# Nanobody variants against a LytTR-type domain from Chitinophaga caeni

A tyrosine in a loop, between an arginine and a phenylalanine, is the landmark of this site on the HTH LytTR-type domain-containing protein of Chitinophaga caeni. The site also takes in hydrophobic strand residues, part of a helix and the N-terminus.

Target sequence: MSSRISYFYRDGNNVFIRLITGDDYILNQSLDAIETRLDNRYFFRVTRYMIANHDAIIAYHPLKHGKLGLTLRPEYREPVYVSKPTARKFKQWFEV

Starting nanobody (VHH): DVQLVESGGGLVQAGGSLGLSCAASGTTSFLNPLGWYRQAPGKQREMVATSTEYFPPKYADSAKGRFTISRDNAKNTVYLQMNSLKPEDTAVYYCNYRNLLIPPREGDYWGQGTQVTVSS

All structures and binding effects described here are computed predictions, not laboratory measurements. Numbering runs sequentially along each chain, without an antibody scheme.

At the start, the binder's CDR1 reaches target I5, F8 and the helix, CDR2 lies against target I17, L19, Y25 and L27, and CDR3 meets the landmark, target Y42. Each variant mutates the reference, the best binder design so far.

## 1. Positions 100, 101 and 102

L to K at position 100, L to Y at 101 and I to Q at 102 are together expected to hurt. The original residues touch target S3, R4, L38, Y42 and F43, while the variant cannot be placed reliably. Making this hydrophobic stretch more polar may be the cost.

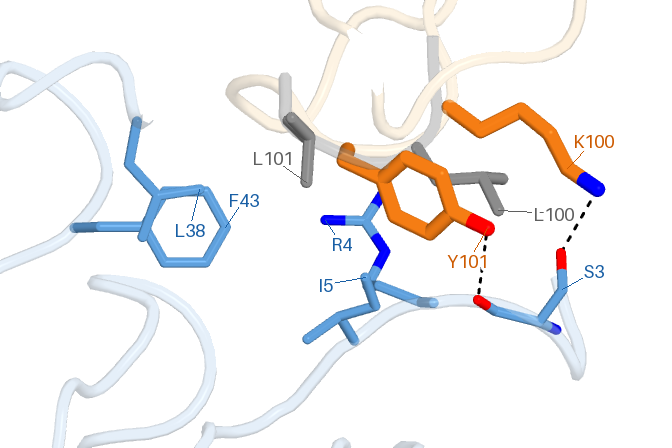
L to Y at 101 and L to K at 100 near target S3, R4, L38 and F43, with old side chains gray, new ones orange and target residues blue. Each close-up shows one of several predicted models, with close polar atoms joined by dashes; the text counts only contacts that most of the models share.

## 2. Positions 31, 100 and 101

With L to F at position 31, L to M at 100 and L to I at 101, predicted affinity falls. The leucines rest against target I5, S3, L38 and F43; their replacements' contacts are uncertain. All remain hydrophobic, which suggests that shape matters too.

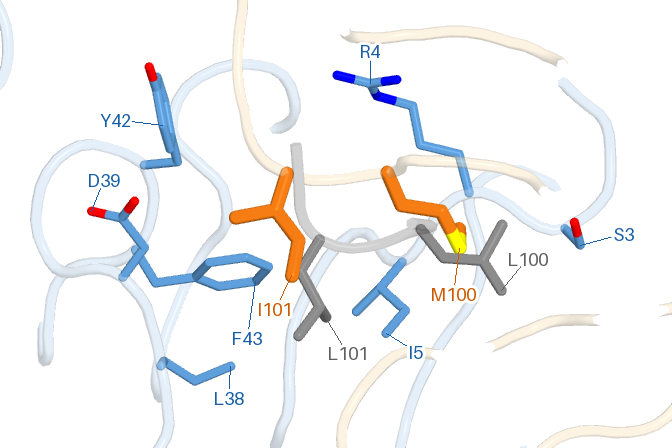
L to I at 101 and L to M at 100, with target S3, L38 and F43.

## 3. Position 106

E to I at position 106 makes predicted binding weaker. Binder E106 hydrogen bonds to target Y42, which an isoleucine side chain cannot do. That loss is a plausible cause, though the variant's placement is unresolved.

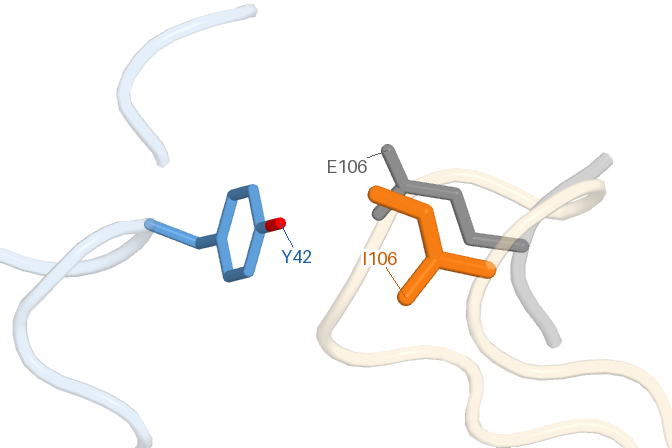
E to I at 106 beside target Y42.

## 4. Positions 55, 103 and 104

The variant with F to M at position 55, P to G at 103 and P to R at 104 is predicted to bind more weakly. Binder F55 covers target S3, I17, L19 and Y25, and binder P103 meets target Y42. No dependable complex emerges; losing the aromatic ring or loosening CDR3 could each contribute.

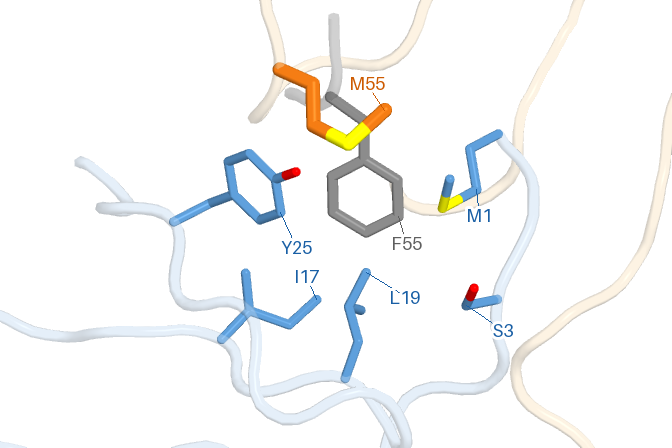
F to M at 55 among target I17, L19 and Y25.

## 5. Positions 29, 30 and 106

Predicted affinity falls with S to D at position 29, F to V at 30 and E to L at 106. Binder F30 lies against target F8, I34, R37 and L38, probably more than valine can span, and leucine cannot keep the hydrogen bond to target Y42. The new contacts are undetermined.

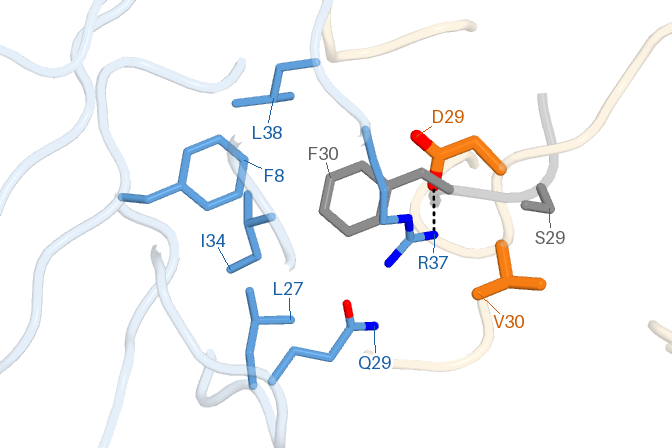
F to V at 30 and S to D at 29, with target F8, I34 and R37.

## 6. Position 30

F to Y at position 30 is expected to hurt. Adding just a hydroxyl leaves the binder without a clear placement, perhaps because the surface around target F8, I34 and L38 accommodates a polar tip poorly.

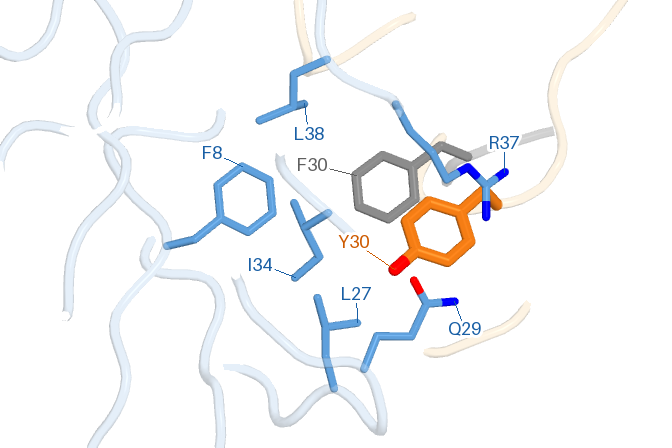
F to Y at 30 near target F8, I34, R37 and L38.

## 7. Position 102

With I to V at position 102, predicted affinity rises, and this variant becomes the reference. Valine still sits against target Y42, and binder F30 gains target Q29. However, both backbone hydrogen bonds to target R4 go, as does binder L31's contact with target I5. The smaller side chain may let the binder settle differently, but the contacts do not clearly explain the gain.

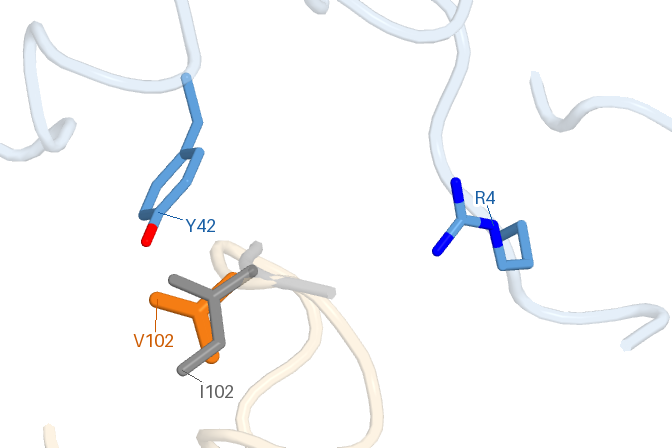
I to V at 102, with target R4 and Y42.

## 8. Position 105

R to S at position 105 makes predicted binding much stronger and is carried forward. Neither residue touches the target consistently, so contacts offer no explanation. Removing a long, positive side chain might favor a useful CDR3 shape or ease repulsion from the site's arginines.

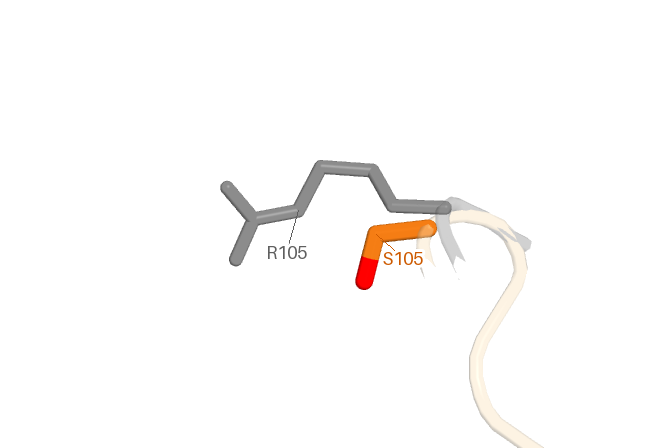
R to S at 105, with no target residue close enough to draw.

## 9. Position 58

K to E at position 58 is expected to hurt greatly. The lysine only grazes target S2 and S3, whereas the glutamate lies against target M1. Binder L101 also gains target F43, and binder E106 forms a salt bridge with target R41. These added contacts leave the decline unexplained.

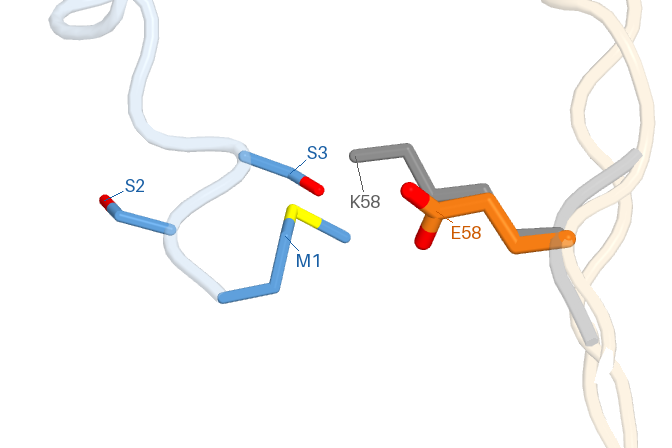
K to E at 58 near target M1, S2 and S3.

## 10. Positions 54, 101 and 102

Combining Y to R at position 54, L to P at 101 and V to I at 102 makes predicted binding much weaker. In the reference, binder Y54 touches target L27 and hydrogen bonds to target N28 and Q29, while binder L101 meets target L38. The variant has no trustworthy pose. It undoes the earlier valine mutation, and proline may also distort CDR3.

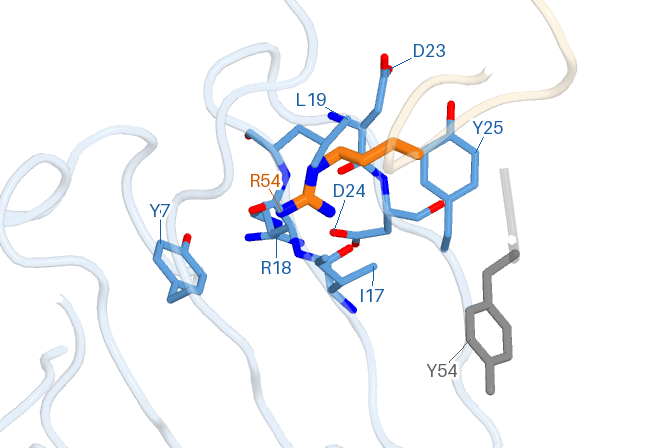
Y to R at 54, overlaid on the reference pose, with target I17, L19 and Y25.

## 11. Position 31

Predicted affinity falls sharply with L to I at position 31. The leucine merely brushes target I5 and I17, and the isoleucine variant cannot be positioned with confidence. Such light contact does not account for so large an effect.

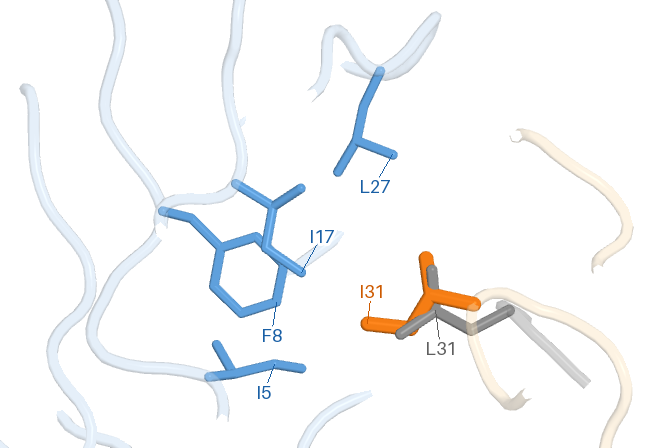
L to I at 31 near target I5, F8 and I17.

## 12. Positions 31, 54 and 103

L to W at position 31, Y to F at 54 and P to G at 103 are expected to hurt considerably. The new arrangement is uncertain. Possible causes include added bulk near target I5, loss of the binder's tyrosine hydroxyl, and removal of the proline ring from target Y42.

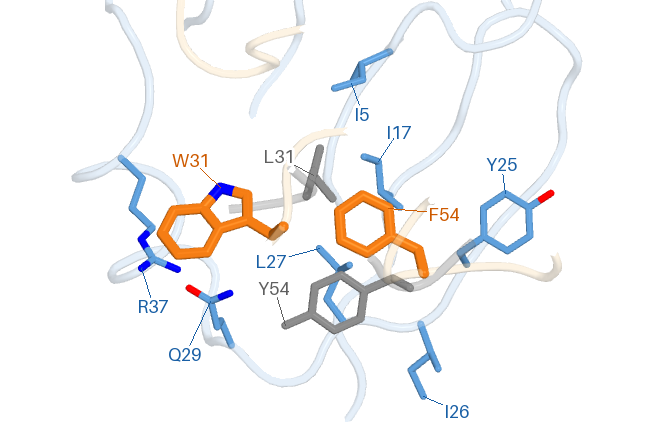
Y to F at 54 and L to W at 31, overlaid on the reference pose, with target I5, I17, L27 and Q29.

## 13. Positions 30, 56 and 102

With F to Y at position 30, P to G at 56 and V to L at 102, the nanobody is predicted to bind far more weakly. Contacts with target F8, I34, Y25 and Y42 are among those at stake, and no reliable geometry results. Tyrosine is already unfavorable alone in variant 6, but its share here is unknown.

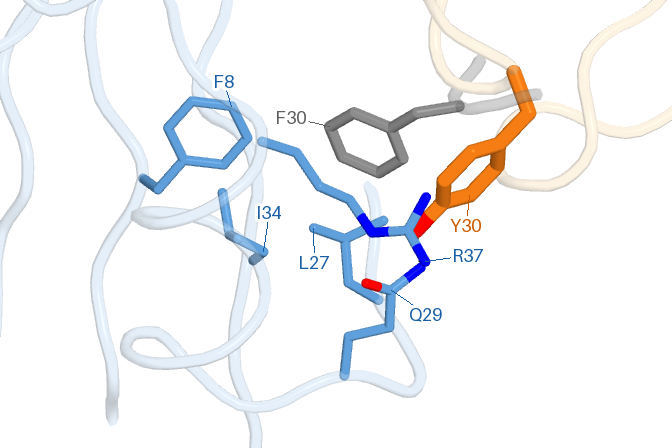
F to Y at 30, with target F8, Q29, I34 and R37.

## 14. Positions 30, 58 and 100

Predicted binding is much weaker after F to L at position 30, K to S at 58 and L to Y at 100. Leucine may underfill the space beside target F8 and I34, while tyrosine may crowd target S3 and I5. The modelled complex is too uncertain to distinguish these ideas.

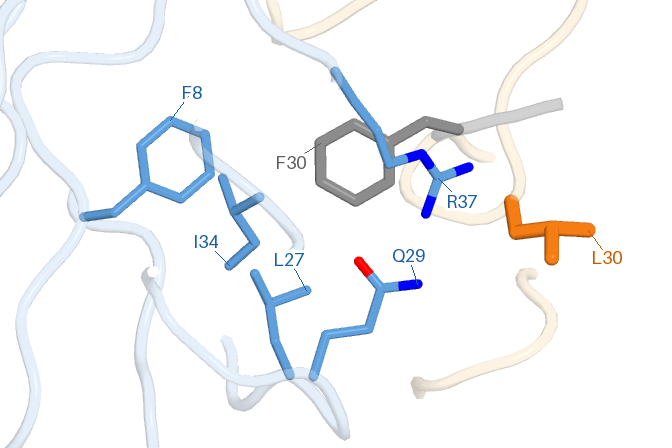
F to L at 30 near target F8, I34 and R37.

## 15. Positions 55, 56 and 100

F to L at position 55, P to W at 56 and L to N at 100 lower predicted affinity steeply. The original CDR2 pair covers target I17, L19 and Y25, and binder L100 touches target S3 and I5. Changed size and polarity could spoil this packing, though the new contacts are unresolved.

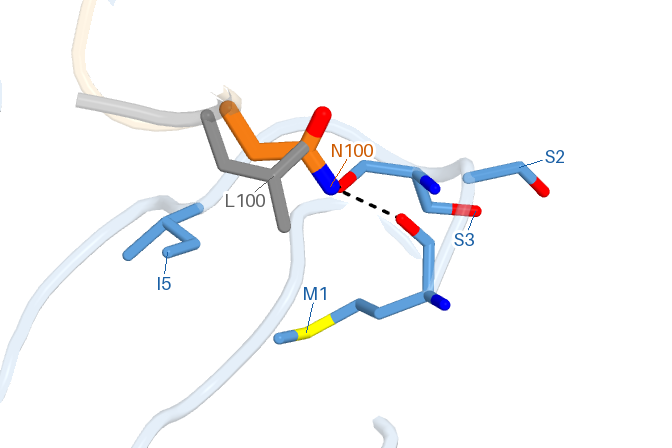
L to N at 100 beside target M1, S3 and I5.

## 16. Positions 56, 98 and 104

P to W at position 56, R to Y at 98 and P to E at 104 are expected to hurt greatly. The prolines rest on target Y25 and R4, and binder R98 skims target M1. The variant finds no convincing placement, possibly because the prolines also hold their loops in shape.

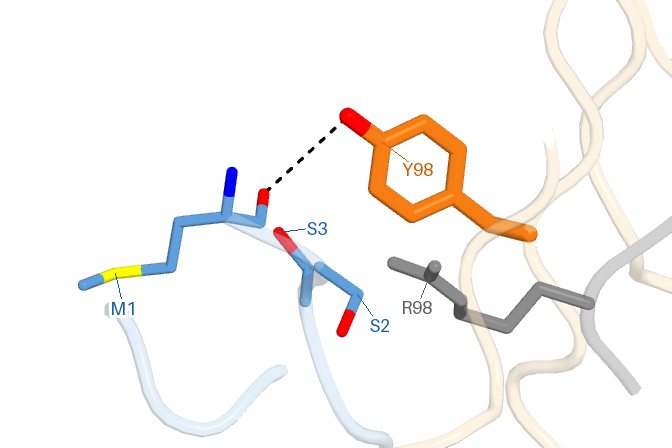
R to Y at 98 near target M1, S2 and S3.

## 17. Positions 31, 33 and 58

The variant with L to I at position 31, P to E at 33 and K to E at 58 is predicted to bind more tightly and becomes the reference. Binder I31 nestles against target I5 and F8, and binder E58 against target M1. Binder E33 hydrogen bonds to target S3, where proline has no lasting contact.

Elsewhere, the binder adds packing with target I17, L38 and F43, but its F30 leaves target F8 and I34, and its S29 loses a hydrogen bond to target R37. The mutations at 31 and 58 are each strongly unfavorable alone, so context matters. Binder E33 may enable them, but no variant isolates it.

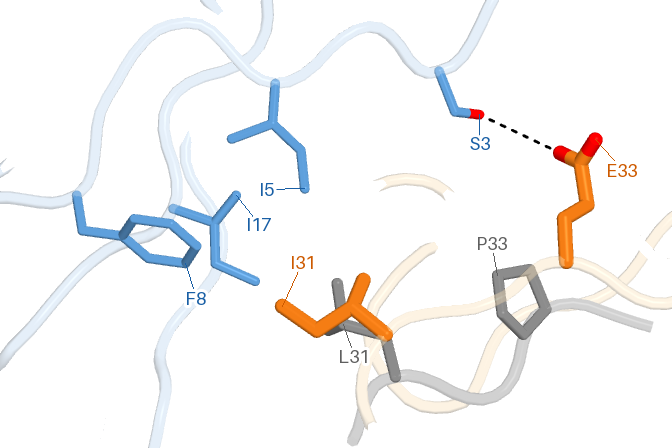
L to I at 31 and P to E at 33, with target S3, I5, F8 and I17.

## 18. Position 34

L to M at position 34 leaves predicted affinity essentially unchanged, and the reference keeps leucine. Neither side chain makes a persistent target contact, consistent with a conservative swap outside the interface.

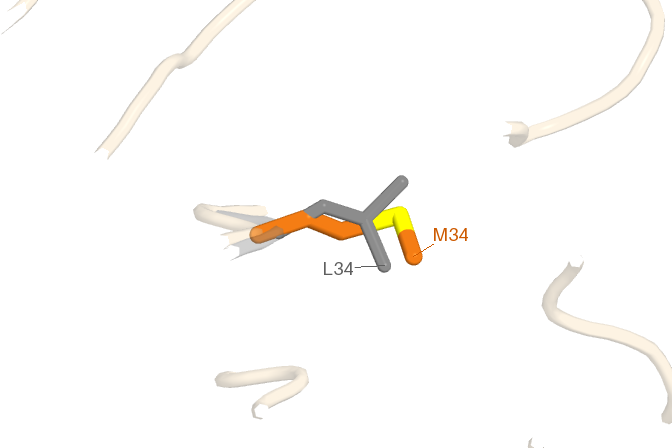
L to M at 34, with no target residue near enough to show.

## 19. Positions 52, 57 and 108

T to S at position 52, P to T at 57 and D to N at 108 are expected to help, and all are kept. None contacts the target steadily before or after, so the effect is probably indirect. Binder F30 regains target I34, and binder I31 adds target I17. Binder E33 moves its hydrogen bond from target S3 to the backbone of target M1, which binder E58 no longer lies against.

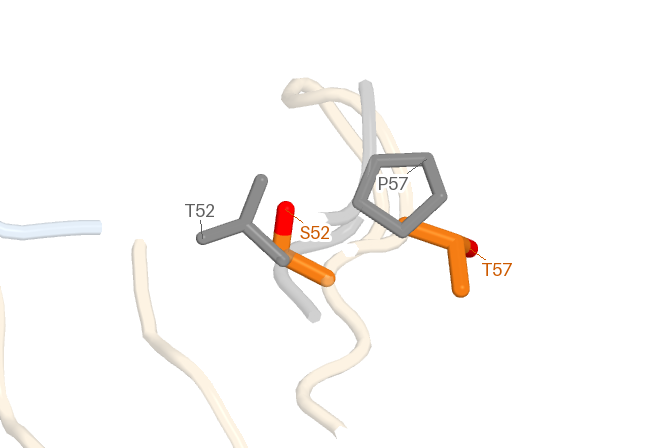
T to S at 52 and P to T at 57, with no target residue close enough to draw.

## What the predictions favor

Variant 19 is the best design overall, with a confidently modelled interface and much stronger predicted binding than the start. Its new residues are I31, E33, S52, T57, E58, V102, S105 and N108.

Final sequence: DVQLVESGGGLVQAGGSLGLSCAASGTTSFINELGWYRQAPGKQREMVATSSEYFPTEYADSAKGRFTISRDNAKNTVYLQMNSLKPEDTAVYYCNYRNLLVPPSEGNYWGQGTQVTVSS

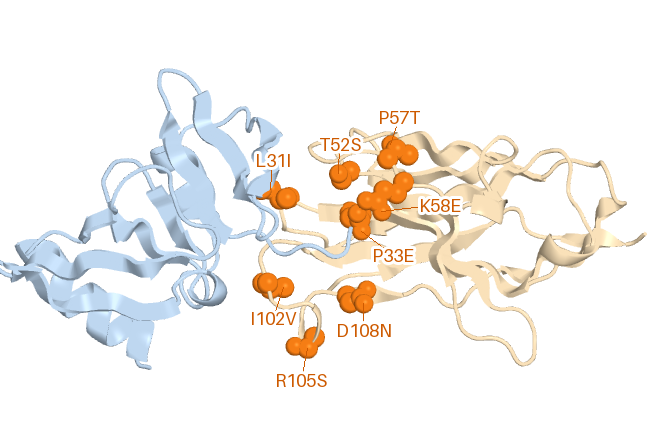
The final complex, with the target pale blue, the binder pale orange and side chains that differ from the start as orange spheres.

The predictions favor closely fitted hydrophobic side chains. In CDR1, that means phenylalanine at 30 against target I34, R37 and L38, and isoleucine at 31 against target I5, F8 and I17. In CDR2, the rings of Y54, F55 and P56 cover target I17, L19, Y25 and L27. In CDR3, L100 meets target M1, L101 meets target L38 and F43, and the compact V102 and P103 sit against target Y42. Several of these positions change only in groups, so their individual needs remain inferences.

Polar residues complete the modelled interface. Binder E106 pairs with target R41 and hydrogen bonds to target Y42, while binder E33 and R98 hold the backbone of target M1. Positions without direct contacts also count, with serine strongly preferred over arginine at 105.

The predictions disfavor tyrosine at 30, a hydrophobic replacement at 106, and the tested combinations that make positions 100 to 102 polar or remove prolines at 56, 103 or 104. Binder I31 and E58 are favored together with E33, and neither is favored as a lone mutation.